Shaping a nanobody against a Vibrio TusA family protein

The starting design is a 124-residue nanobody that has no convincingly modelled position on its target, a TusA family sulfurtransferase from the Vibrio harveyi group. All structures and changes in binding here come from computation, not experiment.

Target: MGAWMELDTRGYPCPEPVAMTKVKLRHMNYGDSIVVINDTPSCIRDLQRLCTFLDHTLIAVEYNGPIARVTIRKGLEGEDY

Starting nanobody: QVQLVESGGGSVQAGGSLRLSCAASGSSLSSYNNAWFRQAPGKGREGVAVIARTIHYADAVKGRFTISQDNAKNTLYLQMNSLKPEDTAMYYCAAAKFVVIIEGTLQSGPMDYWGQGTQVTVSS

Structure prediction before any mutation:
Amino acid sequence: MGAWMELDTRGYPCPEPVAMTKVKLRHMNYGDSIVVINDTPSCIRDLQRLCTFLDHTLIAVEYNGPIARVTIRKGLEGEDY
Amino acid sequence: QVQLVESGGGSVQAGGSLRLSCAASGSSLSSYNNAWFRQAPGKGREGVAVIARTIHYADAVKGRFTISQDNAKNTLYLQMNSLKPEDTAMYYCAAAKFVVIIEGTLQSGPMDYWGQGTQVTVSS
């Protein structure tokens, strides 16, 4: 199981949370996970699209009031292909 | 506290359509995340669709089913098109403050309120 990290994007307007997440993912190892904490609904949909486009795994989405936690695992080399 | 009552179930031929309704009372649906689940005989409850911060569908129903909500009528809907025999199940309305989706699968455990269910039967 890879490493885990959190990225708090609350209070940032779109597209900032998506950009922040892309930067973190770029510098992560394959198999590492990031939990993106967000409070802007339109950004959550964009994060889901990001995972599809960049071939990362959307492990979980949790909604609790205004807050969402989106868990993304960076695609595993060889397993994604 | 919310009470949920489903209606609109019935029997239909494959390829047909049905519209399920879930009338809510006691509280406004706008205060919750609202979902449809289904349960075929001998199986667990399976998430079908949810309206939360975003809308999610199970892969098996994407493009065929549409979840919607009319807050003025305090009613949740499920429009089911291009029905298949494998869609045969008891369909349940559910509501919760907390929603969990794991690898595309809406989890039933966190749901706070459930309706009694309405039967959908799709014959080939």

Numbering runs sequentially along each chain, with no antibody scheme. Substitutions are always in the nanobody, and each mutant is made from and compared with the incumbent, the best design so far.

The first mutant, V99R, replaces a small hydrophobic CDR3 residue, which has no assignable contacts, with a long cation. Predicted affinity is lower. The placement remains uncertain, so there is no structural explanation.

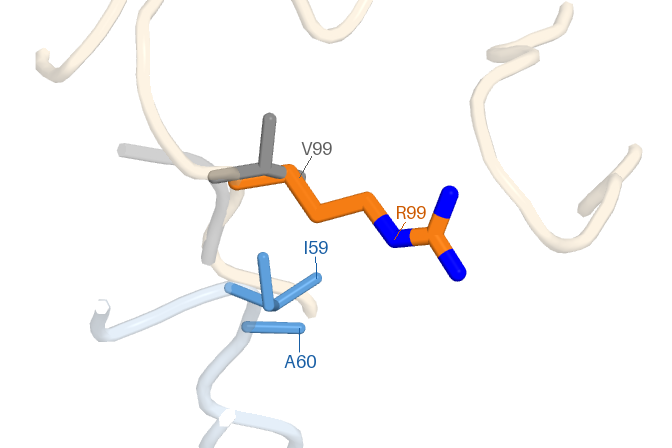
V99R near target Ile59 and Ala60, with the old binder overlaid on the new pose, the old side chain gray, the new one orange and target residues blue. Dashes in these pictures mark polar contacts in a single prediction; the discussion ignores those that don't recur across predictions.

Next door, F98Q trades an aromatic ring, also without known partners, for a polar amide. It is predicted to bind worse, and again the model is too unsettled to say why.

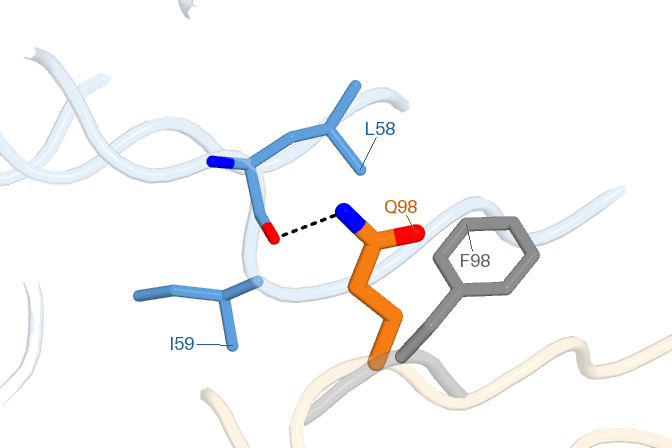
F98Q near target Leu58 and Ile59, with the old binder overlaid on the new pose.

R53K in CDR2 comes paired with V99P in CDR3; neither original residue has dependable contacts. The mutant is inferior by the score. It finds no reliable pose, and the two effects cannot be separated.

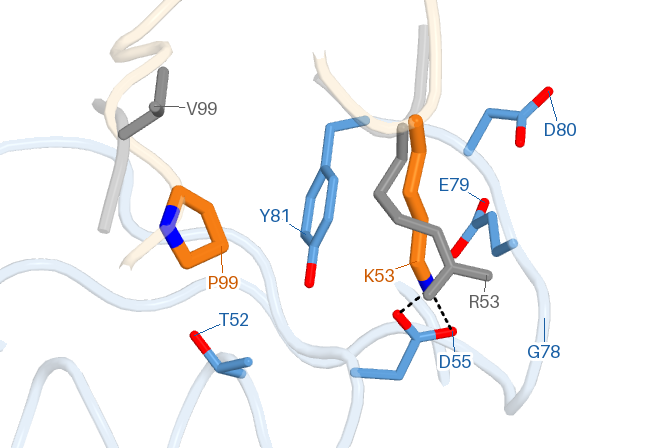
R53K and V99P with target Thr52, Asp55 and Gly78 to Tyr81, the old binder overlaid on the new pose.

T54V swaps a hydroxyl for a methyl in CDR2, where the threonine has no defined partner. Predicted affinity is much higher, and this becomes the incumbent. The nanobody now has a credible pose, with Val54 against the target's helical residues Pro41, Ile44 and Arg45 and its strand residue Tyr63. Valine and threonine are nearly the same shape, so the patch probably prefers a nonpolar group to a hydroxyl that is costly to bury.

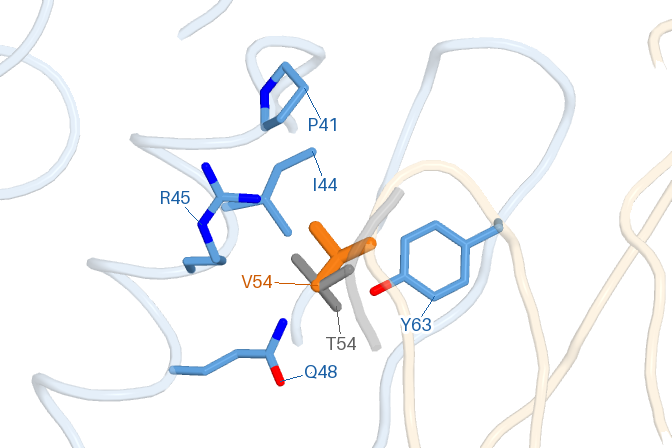
T54V with target Pro41, Ile44, Arg45, Gln48 and Tyr63.

F98P and M111I both alter CDR3. In the incumbent, Phe98 lies against target Glu62, Tyr63 and Asn64, while Met111 makes no persistent contact. The pair is predicted to be severely damaging. The nanobody docks differently, with Pro98 beside target Leu58 and Ile59 and Ile111 still unengaged. Proline may distort the loop, though the change at 111 could contribute.

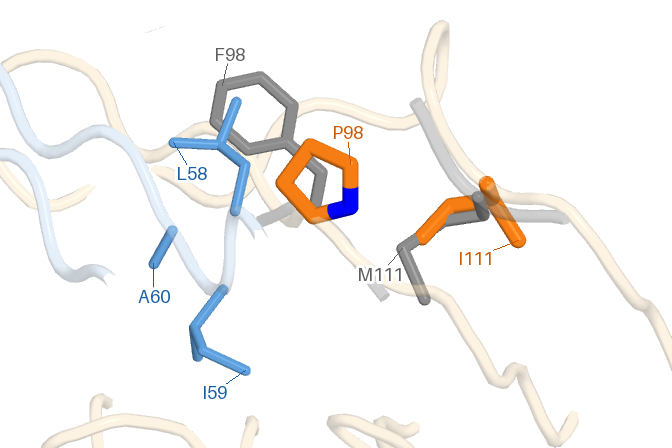
F98P and M111I with target Leu58, Ile59 and Ala60, the old binder overlaid on the new pose.

I101L moves a side-chain branch on a CDR3 residue whose backbone hydrogen-bonds to that of target Val61. This mutant is predicted to bind worse. Leucine keeps the bond and reaches target Tyr63, but the nanobody's Arg53 loses its contact with Ile44 and its hydrogen bond to the Pro66 backbone. A local gain seems to be paid for in CDR2.

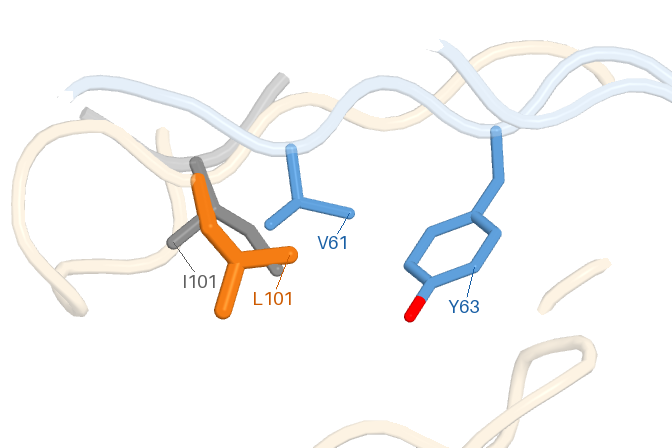
I101L with target Val61 and Tyr63.

F98L puts a smaller, aliphatic residue in place of the ring lying along target Glu62, Tyr63 and Asn64. It is predicted to be tolerated, with no real gain, so the incumbent stays. Leucine only grazes Tyr63 and Asn64, suggesting that the ring's packing is worth little in this pose.

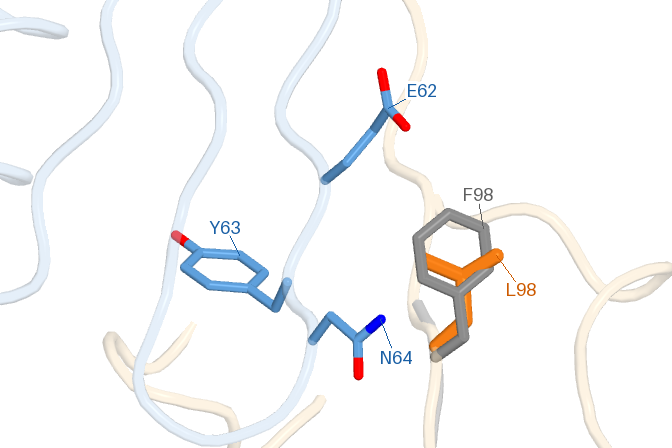
F98L with target Glu62, Tyr63 and Asn64.

R53K now comes alone. Arg53 hydrogen-bonds to the backbone of target loop residues Asp39 and Pro66 and rests against Pro41, Ile44, Tyr63 and Pro66. Predicted affinity is lower. Lysine touches only Ile44 and Tyr63, and the nanobody's Val54 slips off Tyr63. Keeping the charge is apparently of little use when both the hydrogen bonds and much of the packing go.

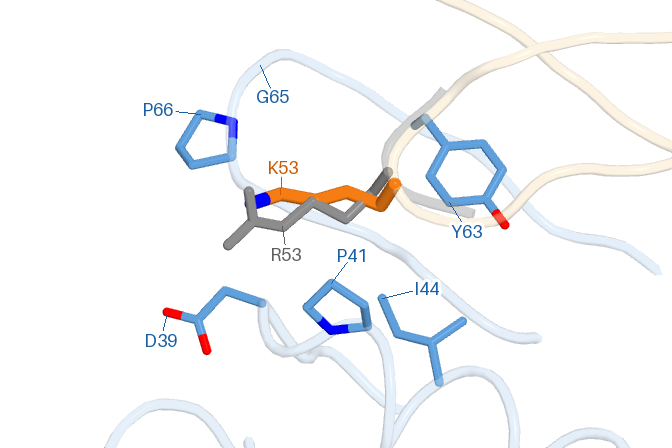
R53K with target Asp39, Pro41, Ile44, Tyr63, Gly65 and Pro66.

R53I replaces that same arginine with a branched hydrophobe, while F98K replaces the ring beside target Glu62, Tyr63 and Asn64 with a cation. The mutant is superior by the score and takes over as incumbent, carrying Ile53, Val54 and Lys98. Ile53 nestles among target Asp39, Pro41, Ile44, Tyr63 and Pro66, and Lys98 forms a salt bridge with Glu62. The nanobody's Ile101 gains contact with Tyr63, while its His56 loses both packing and a hydrogen bond there. Nonpolar filling and charge pairing are both plausible benefits, but neither substitution is tested alone.

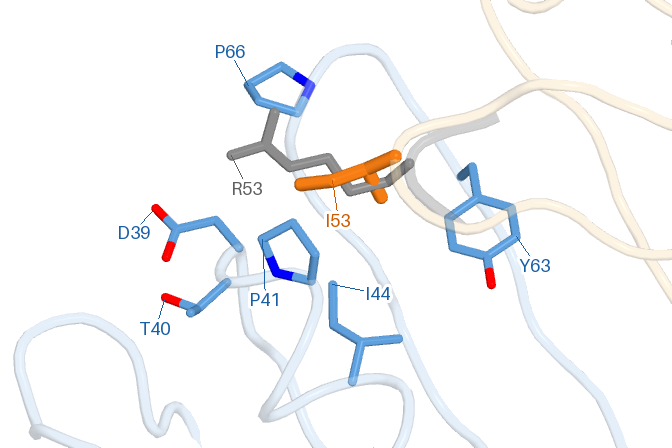
R53I with target Asp39, Thr40, Pro41, Ile44, Tyr63 and Pro66.

Further along CDR3, I102L is combined with E103P. Ile102 only brushes target Ile59 and Ala60, whereas Glu103 leans on Ile59 and shares a backbone hydrogen bond with it. The combination is predicted to bind far worse. Leu102 meets Ala60 and Pro103 meets Leu58, but the backbone bond is gone. CDR2 contacts shift too: His56 regains target Tyr63 as Val54 loses it. Proline has no amide hydrogen and fits poorly in paired strands, which makes it the likelier culprit.

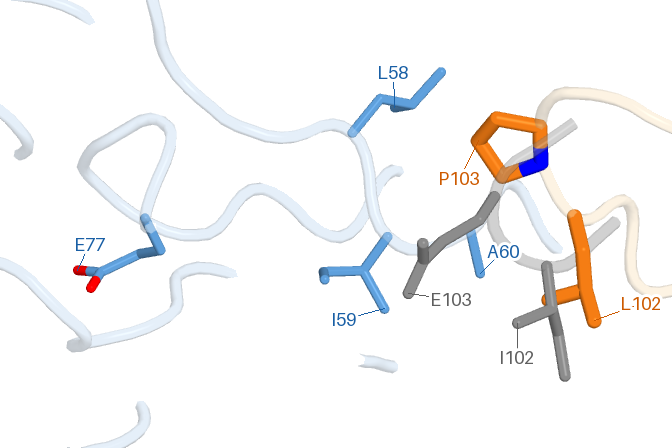
I102L and E103P with target Leu58, Ile59, Ala60 and Glu77.

V54E places an acid where valine sits against target Pro41, Ile44, Arg45 and Tyr63. Predicted affinity is much lower. Glutamate forms a salt bridge with Arg45 but packs only against Ile44, and the nanobody's Ile101 loses Tyr63. The ion pair presumably cannot repay the lost packing and the cost of a charge on this largely nonpolar patch.

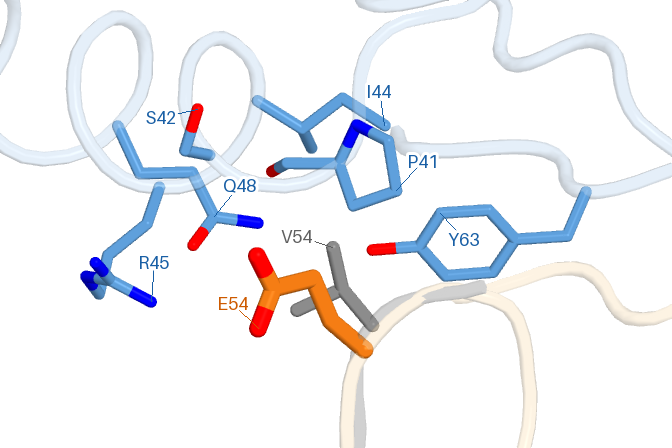
V54E with target Pro41, Ser42, Ile44, Arg45, Gln48 and Tyr63.

I53R returns arginine to the site that isoleucine fills among target Asp39, Pro41, Ile44, Tyr63 and Pro66. With it, I101W enlarges a residue that touches Tyr63 and pairs with the Val61 backbone. The mutant is markedly inferior by the score. Arginine recovers its hydrogen bonds to the Asp39 and Pro66 backbone but misses Ile44, and tryptophan keeps the Val61 bond without packing on Tyr63. The nanobody's His56 returns to Tyr63 and its Lys98 reaches Asn64. Poorer nonpolar fit may explain the loss, but either substitution could be responsible.

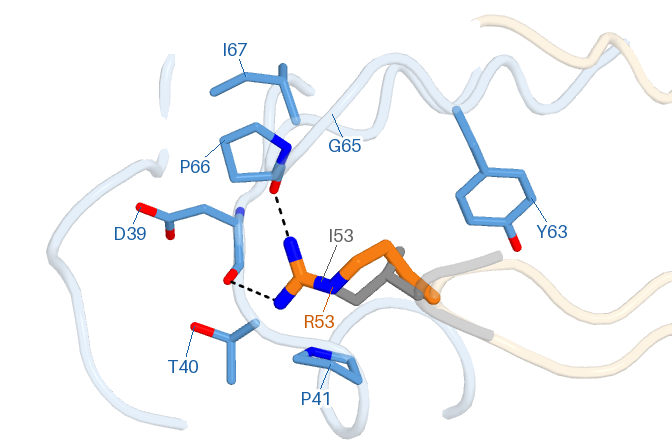
I53R with target Asp39, Thr40, Pro41, Tyr63, Gly65, Pro66 and Ile67.

K97R and I102L are conservative CDR3 changes. Lys97 makes a backbone hydrogen bond with target Gly65, and Ile102 skims Ile59 and Ala60. Predicted affinity is essentially unchanged, and neither is kept. The contacts stay the same, as expected if these side chains contribute little. That strengthens the suspicion that proline caused the earlier loss with I102L and E103P.

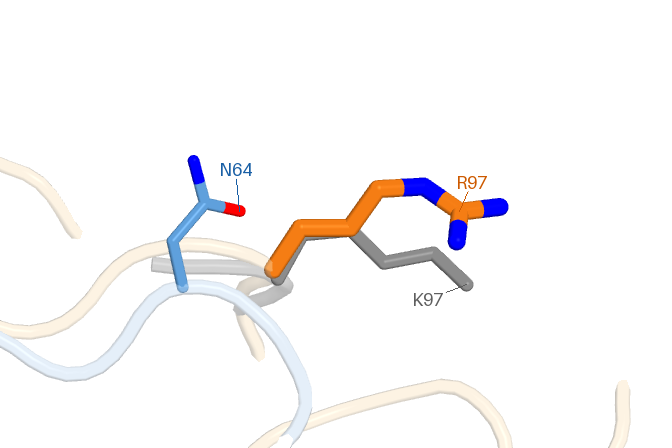
K97R with target Asn64.

V99I adds a carbon to a residue that both lies against target Tyr63 and hydrogen-bonds to it, backbone to backbone. The change is predicted to be neutral, and valine stays. Isoleucine preserves both interactions, so either β-branched residue seems to suit this strand-like stretch.

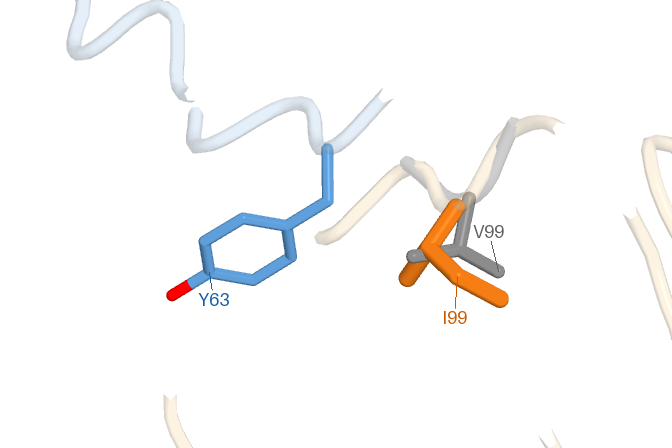
V99I with target Tyr63.

V54A trims the valine that contacts target Pro41, Ile44, Arg45 and Tyr63 to a single methyl. It is predicted to be strongly damaging. Alanine retains Ile44 and Tyr63 but no longer reaches Pro41 or Arg45, and the nanobody's Ile101 loses Tyr63. Alongside threonine and glutamate, this suggests that the site needs both nonpolar character and enough bulk.

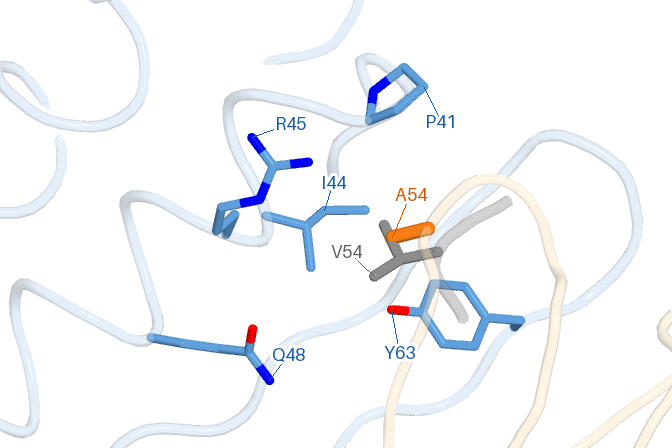
V54A with target Pro41, Ile44, Arg45, Gln48 and Tyr63.

E103Y puts an aromatic residue in place of the glutamate that rests on target Ile59 and pairs with its backbone. The substitution is predicted to be advantageous and is kept. Tyrosine preserves the backbone bond, spreads over target Thr57, Ile59 and Glu77, and hydrogen-bonds to Glu77. It probably helps by covering more of the strand while replacing a negative charge near Glu77 with a hydrogen-bond donor.

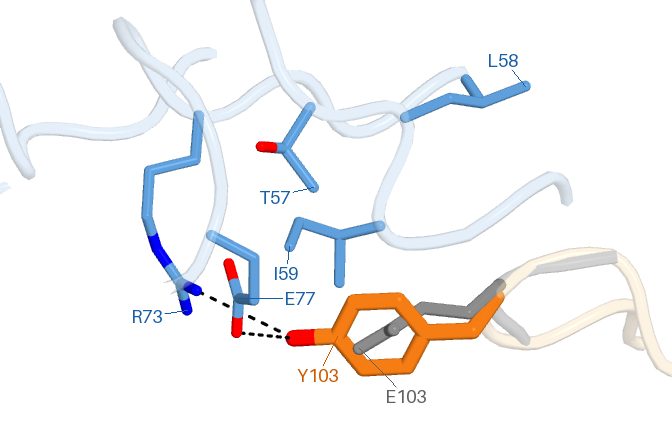
E103Y with target Thr57, Leu58, Ile59, Arg73 and Glu77.

That mutant is the best design overall, carrying R53I, T54V, F98K and E103Y. It is predicted to bind far better than the start, and its interface is modelled with confidence.

Final nanobody: QVQLVESGGGSVQAGGSLRLSCAASGSSLSSYNNAWFRQAPGKGREGVAVIAIVIHYADAVKGRFTISQDNAKNTLYLQMNSLKPEDTAMYYCAAAKKVVIIYGTLQSGPMDYWGQGTQVTVSS

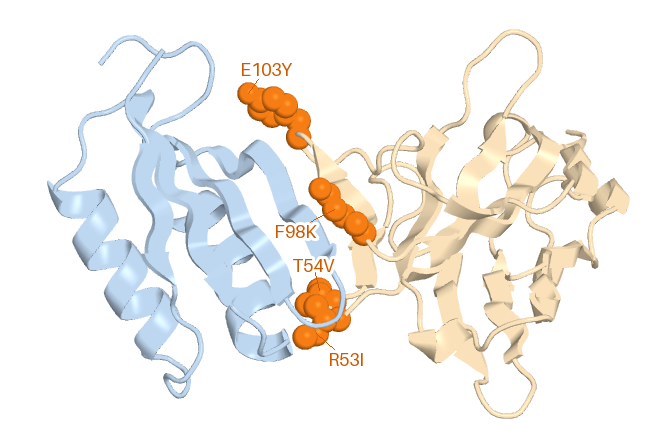
The whole final complex, with the target pale blue, the nanobody pale orange and side chains that differ from the start as orange spheres.

On this target, the predictions favor compact hydrophobic CDR2 residues over the patch formed by Pro41, Ile44, Tyr63 and Pro66. Nanobody position 54 is the clearest case: valine does much better than polar threonine, charged glutamate or small alanine. Isoleucine fits at 53, although its evidence comes from paired substitutions, and the nanobody's Ala52 also helps cover target Tyr63.

In CDR3, they favor a backbone that runs along the target's strand, with nanobody residues 99, 101 and 103 hydrogen-bonded to target Tyr63, Val61 and Ile59 respectively. Valine or isoleucine serves at 99, and isoleucine is preferred to leucine at 101. Lysine at 98 complements target Glu62, and tyrosine at 103 offers both a ring and a hydrogen bond to Glu77. Positions 97 and 102 appear to accept conservative changes. The predictions argue against proline in this stretch, lysine at 53, and a salt bridge gained at the expense of the hydrophobic patch.